Engineer: The target is a class I SAM-dependent methyltransferase from a Candidatus Bathyarchaeota archaeon.

Target sequence: MFLSECYRVLRPGGITIHSFLSPTPRNSRQKLLIEADTDPIWTKTPPKEWFSPKPTHVVSKLTRAGFRDIHVERMKSNLIIRAEAVKAFLHSWDVRSAFWKAHEAELAREGLELPDWVVVSGRKLQRTGHTAR

Starting minibinder: MPPFVHILIDPETGELLVFAGSSIDDPDIPAELLGEADFDEFVSDDELAERIIAELRENIDDPVLAEHAAALLAWVRRKYRRR

Predicted structure:
């Protein structure tokens, strides 16, 4: 498991940081982008569930790997994809042209907005004694 | 879309490993990679941003790259930057 390997290779006191796009929209522009990226009607390659996980799932995985002092923060991306760039952007994310056609007026008027960034961090706690190497 | 960025930091030495992936369950990290990495202990904010951008460039060729790096840099500065 990837996070267990992160734990194994870090020295005591080490820090692990994982960032990803929030699965939860803040507004309609983010909701449209999430729909375009995740609904099999609109995307050729819908992500697996861990592609945009709930932050609580990441916290649980870090805890099970042995990390402590786990923190979750959500930060605005502040990235609006303007109308002239929307088609190329959606194409690079494998979104079918049907999505763009179905939402053309709204996309032309407002564009899309990248979801918030979620940052989850954890620490490998310090130890005073060694068990063995 | 590979939106994940992973950063491992040894705060005592300043060593870090930065890489991008497509999920939270990416392949194993070789132990020798982290322990043998010659990271710059005196990573400036600009150098950290450039390192994050370089890792993301191999996996993301779209307009989010600079915004992702800037957000992570701001977060790292606030939480884990040595003084």

Analyst: All structures and binding changes here come from computer prediction, with nothing measured at the bench.

Engineer: The first variant combines P3D, D25W and R78I. The binder's P3 grazes target S19, while D25 and R78 form salt bridges with target K61 and E73. What happens?

Analyst: The calculation strongly disfavors it and finds no reliable pose. Removing two charge pairs at once may be responsible. The starting sequence remains the working design.

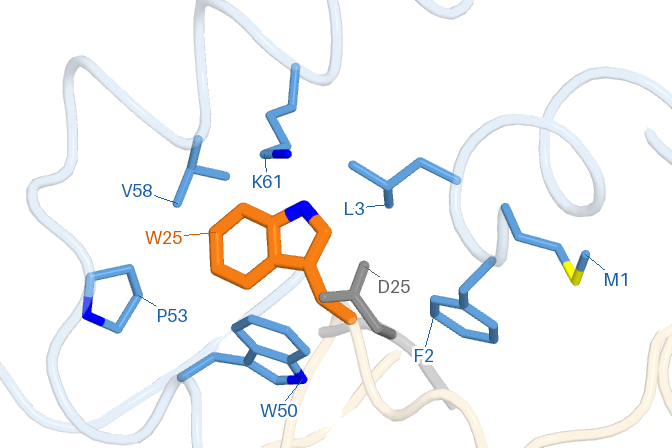
D25W near target W50, V58 and K61, with the old side chain gray, the new one orange and target residues blue. The close-ups each come from a single predicted structure, whose polar contacts are dashed; a bond that most other predictions lack is treated as absent in the text.

Engineer: What about G21S, A31P and K79R? Only K79 has a steady contact, a salt bridge with target E73.

Analyst: The modelled interface improves, and this becomes the working design. R79 rests against target H71 and hydrogen-bonds to it, and binder D25 gains target W50. S21 and P31 make no steady contact. Arginine's reach or proline's stiffening of a loop could help, but their effects can't be separated.

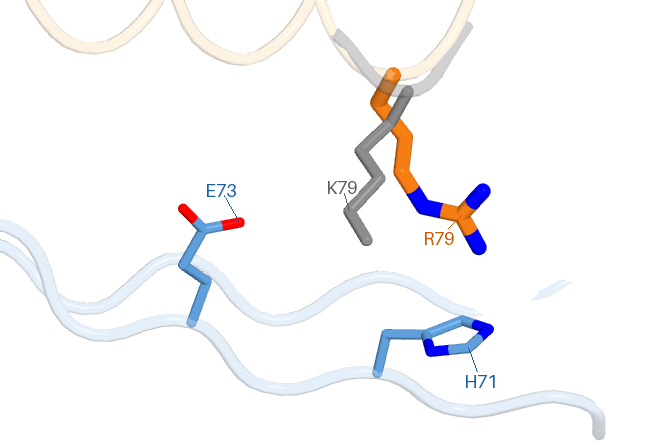
K79R with target H71 and E73.

Engineer: Next are P11V, I29L and Y80L. P11 lies against target R11, G13 and G14, and I29 against target F2 and E5. Y80 contacts target I15 and I17 and hydrogen-bonds to S121.

Analyst: The predicted effect is neutral, so the working design stays. V11 and L80 both touch target I15, and L29 keeps F2. The tyrosine's hydrogen bond seems dispensable, though new contacts, including binder E15's salt bridge with target R11, may compensate.

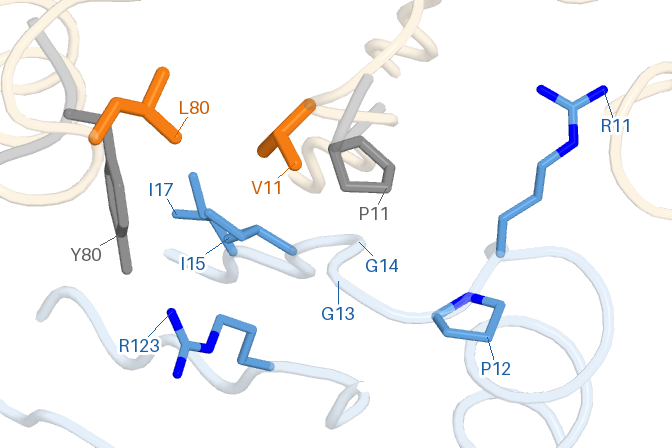
P11V and Y80L with target G13, G14, I15 and I17.

Engineer: And L8Y with P11Q? L8, on the binder's first strand, sits against target C6 and L10, and P11 is in the following loop, by target R11, G13 and G14.

Analyst: The modelled interaction gets much weaker. Y8 trades target L10 for T16, Q11 has no steady partner, and binder E12 loses its salt bridge with target R11. Tyrosine may be too bulky here, or glutamine too flexible and polar.

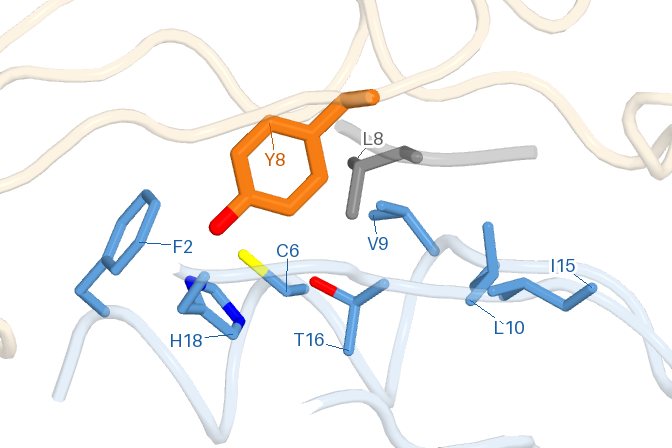
L8Y with target C6, L10 and T16.

Engineer: Suppose L8Y comes with I7L and E67S instead. I7 pairs its backbone with target I17 and leans on that side chain, while helix residue E67 skims target S77, L79 and W117.

Analyst: That is disfavored by the calculation. L7 preserves the I17 contacts, and S67 hydrogen-bonds to target W117 and the S77 backbone. Yet Y8 again loses target L10, and binder E12's salt bridge again disappears, which makes the tyrosine a suspect.

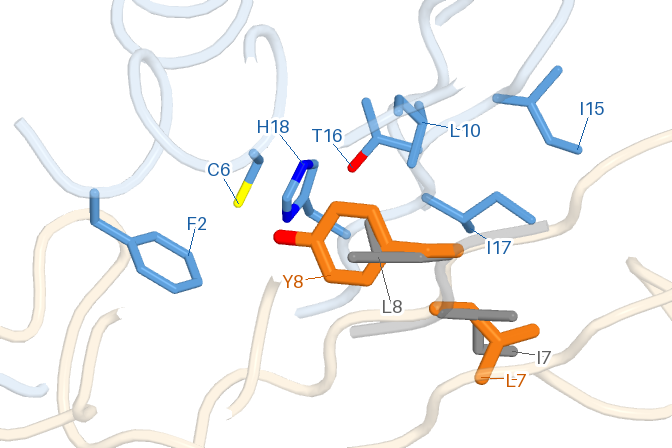
L8Y and I7L with target C6, L10, T16 and I17.

Engineer: How do I9W and G35D fare? I9 has a backbone hydrogen bond to target I15 and side-chain contact with I15 and I17. G35 only brushes target R8.

Analyst: The modelled interface is about as good as before, and neither is kept. W9 retains the backbone bond and I15 but loses I17, while D35 forms a salt bridge with target R8. Strand pairing uses main-chain atoms, which may explain why so large a side chain is tolerated.

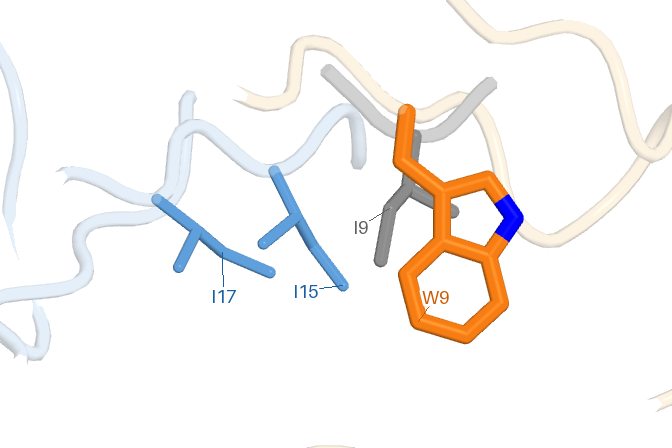
I9W with target I15 and I17.

Engineer: Now I24V, D26T and V64T. Loop residue I24 touches target L3, H18, W50 and K61, and D26 grazes target F2. Helix residue V64 meets target L79, F89, L114 and W117.

Analyst: The predicted effect is negative. V24 keeps only target L3, T64 only L79, and T26 has no steady contact. Shortening one hydrophobic side chain and making another polar plausibly loosens two separate patches.

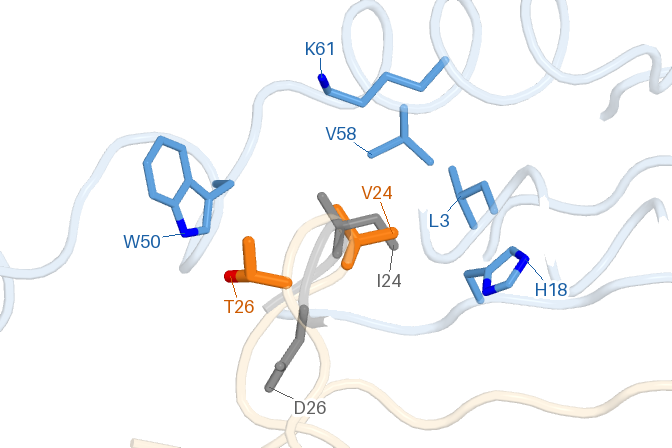
I24V and D26T with target L3, H18, W50 and K61.

Engineer: What if I24V joins H6Q and P11Q? H6 lies against target F2 and H18, hydrogen-bonding to the latter. I24 and P11 start with the contacts already described.

Analyst: The modelled interface deteriorates sharply. Q6 reproduces the histidine's contacts, but V24 loses target H18 and W50, and Q11 makes only glancing contact. Binder F4 also loses target W50 and F51. Both large drops involving P11Q cast suspicion on it, without isolating it.

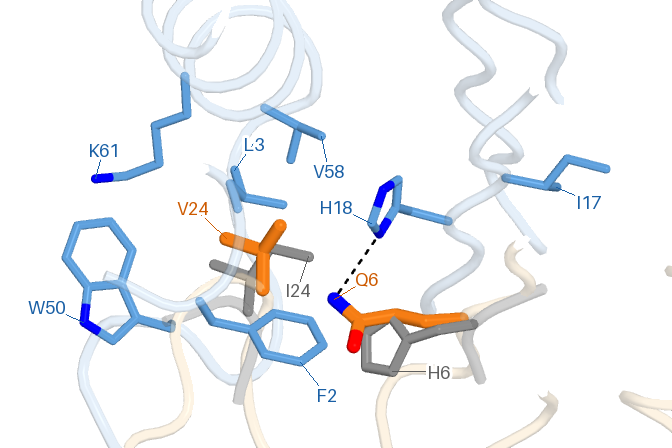
I24V and H6Q with target F2, L3, H18 and W50.

Engineer: Take H6Y and R79L. Each old residue touches and hydrogen-bonds to a target histidine, H6 to H18 and R79 to H71.

Analyst: The predicted effect is strongly negative, with no trustworthy pose to inspect. Tyrosine might crowd the space by target F2 and H18, and leucine cannot offer arginine's hydrogen bond. Either could matter.

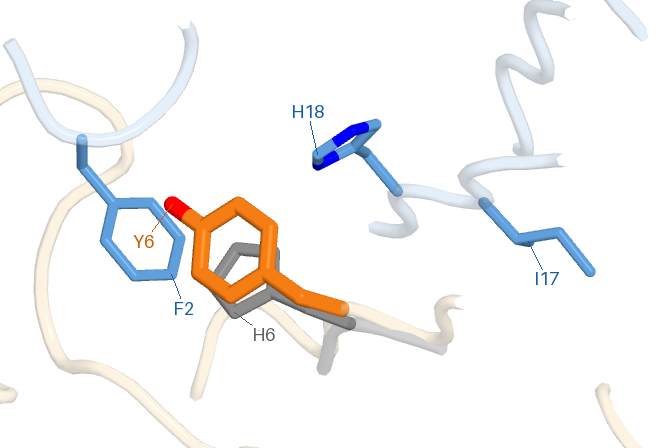
H6Y with target F2, I17 and H18.

Engineer: Then L8A with V76I? L8 contacts target C6 and L10, and V76 only just reaches target I17.

Analyst: This pair is heavily disfavored by the calculation. I76 now meets target I17, but binder I7 loses it, and A8 merely skims target L10, I15 and T16. Alanine probably leaves a gap that leucine fills, although I76 could also displace the strand.

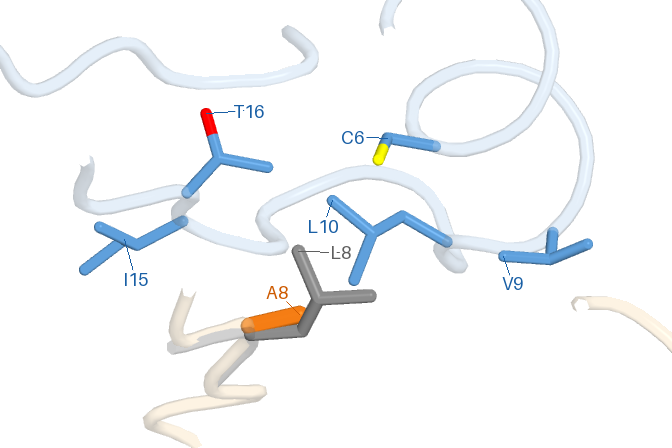
L8A with target C6, L10 and T16.

Engineer: Consider S23N, I24V and D25G, all in one loop. S23 touches target W50 and F51, and I24 spans target L3, H18, W50 and K61. D25 touches W50 and salt-bridges K61.

Analyst: The modelled interaction gets weaker. N23 has no steady partner, V24 shifts to target P53, and G25 hardly reaches K61. The loop appears to slip once it loses both the charge pair and its hold on W50.

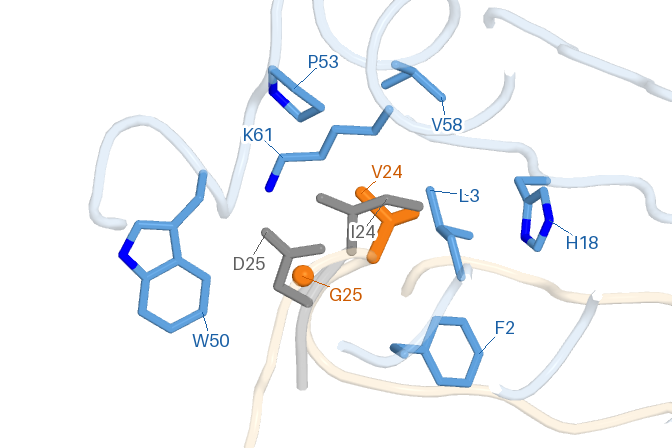
I24V and D25G with target W50, P53 and K61.

Engineer: And I24V with D25L, starting from those same contacts?

Analyst: The modelled interface deteriorates. V24 touches target H18 and P53, and L25 touches target F51, H57 and K61. Leucine finds neighbors but cannot pair with lysine's charge, which may be the cost. The valine is an equally plausible cause.

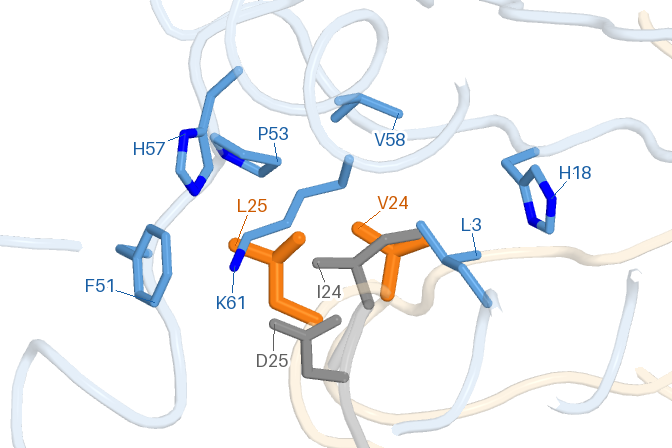
I24V and D25L with target H18, F51, H57 and K61.

Engineer: What about L8S and E12K? L8 rests on target C6 and L10, and E12 forms a salt bridge with target R11.

Analyst: The calculation disfavors this severely, and no dependable pose emerges. Serine puts a small polar group at a hydrophobic spot, and lysine brings a positive charge near arginine. Both could contribute.

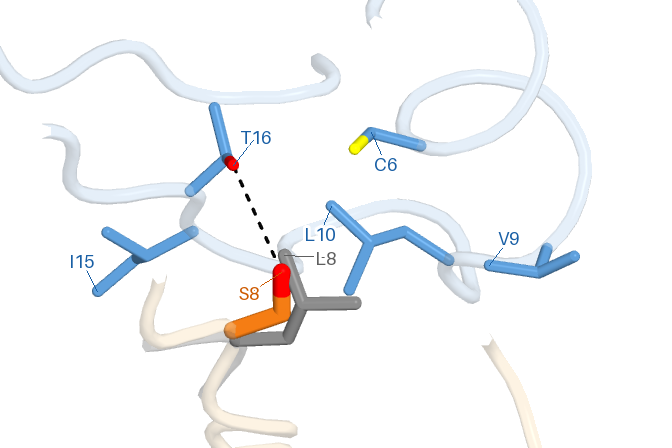
L8S with target C6, L10 and T16.

Engineer: Next, P3E and L72A. P3 brushes target S19, while helix residue L72 sits against target S19 and V119.

Analyst: The modelled interaction gets much stronger, making this the working design. E3 only grazes target S19 and F20, and A72 only S19. Elsewhere, binder H68 gains target F20 and binder P31 gains target F2. A smaller residue at 72 might let the helix settle better, but the contacts alone don't explain so large a gain.

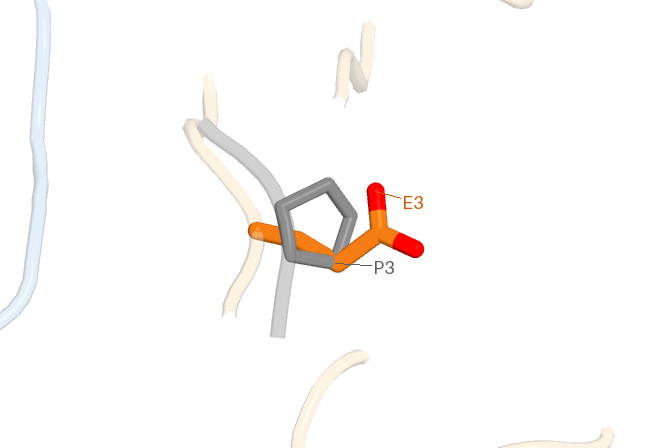
P3E, with no target residue close enough to be drawn.

Engineer: From there, how about I24L and I29R? I24 now touches target L3, H18 and K61, and I29 has no steady contact.

Analyst: The modelled interaction is essentially unchanged, and the working design stands. L24 only skims target F2, L3, V58 and K61, and R29 finds no steady partner. Isoleucine's exact contacts therefore seem unnecessary in this background.

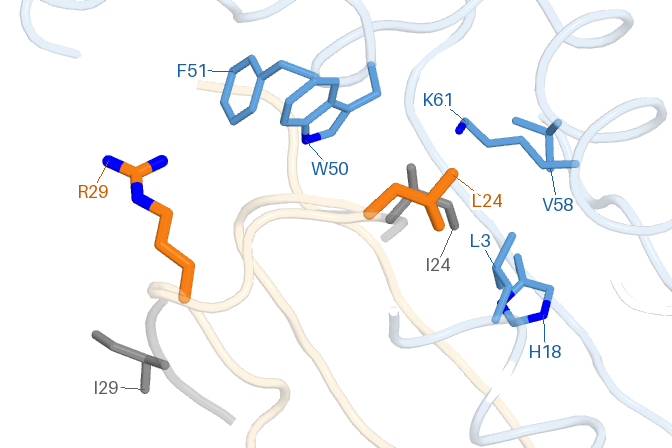
I24L and I29R with target L3, H18, V58 and K61.

Engineer: And M1P, E3P and H6K? Binder M1 grazes target W50 and W93, and E3 grazes target S19 and F20. H6 contacts target F2 and H18, with a hydrogen bond to H18.

Analyst: The calculation has no real preference, so nothing is carried forward. P1 meets target F51, and P3 has no steady contact. K6 stays against F2 and H18 without the hydrogen bond, suggesting that fit matters more there than the bond.

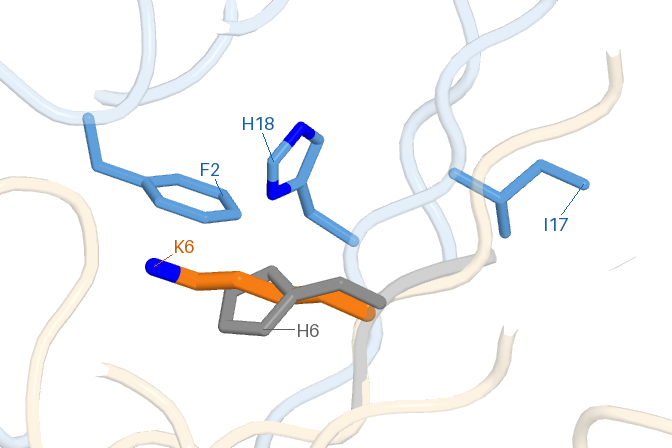
H6K with target F2, I17 and H18.

Engineer: What if M1P and E3P come with I29R instead? M1 and E3 have those same light contacts, and I29 has no steady one.

Analyst: The modelled interface holds level, and the working design is retained. P1 touches target D37, P3 has no steady partner, and R29 brushes target F51. Restoring proline at 3 twice brings no evident cost, which points to L72A as the source of the earlier gain, though other mutations accompany both reversions.

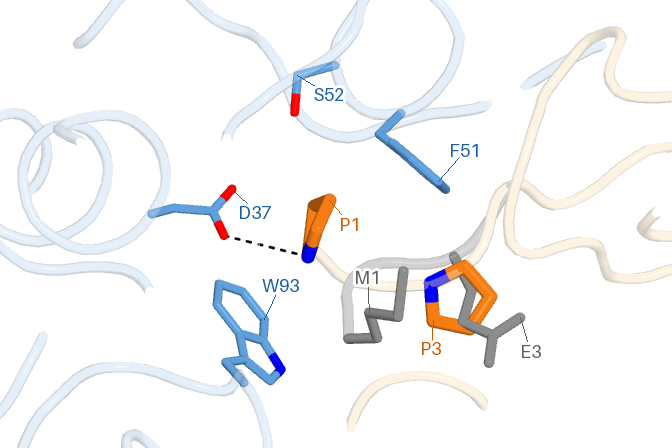
M1P and E3P with target D37, F51 and W93, the old binder laid onto the new pose.

Engineer: Which design is best overall?

Analyst: The one carrying P3E, G21S, A31P, L72A and K79R. It has a confidently modelled interface and is strongly favored over the start by the calculation.

Its sequence: MPEFVHILIDPETGELLVFASSSIDDPDIPPELLGEADFDEFVSDDELAERIIAELRENIDDPVLAEHAAAALAWVRRRYRRR

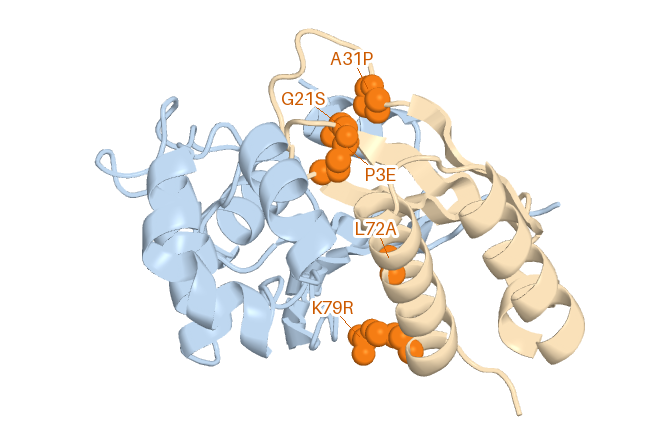
The whole final complex, target pale blue and binder pale orange, with side chains that differ from the start as orange spheres.

Engineer: So what does this target want from a binder?

Analyst: The predictions favor an edge strand, with binder V5, I7 and I9 pairing their backbones with target S19, I17 and I15. Along it, aromatic F4 meets target F20, W50 and P53, and position 8 seems to need a leucine-sized hydrophobe for target C6 and L10. Histidine or lysine suits position 6.

In the loops, the calculation favors proline or valine at 11, isoleucine or leucine at 24, and acidic residues at 12 and 25, opposite target R11 and K61. On the helix, hydrophobic V64 touches target L114, H68 hydrogen-bonds to target S19, and W75 covers target I17, M75 and V119 while hydrogen-bonding to E73. A small residue at 72 appears preferable.

The predictions argue against tyrosine, alanine or serine at 8, glutamine at 11, valine at 24 and removing the charge at 25. Each appears only alongside other mutations, so these cautions are inferences from recurring patterns.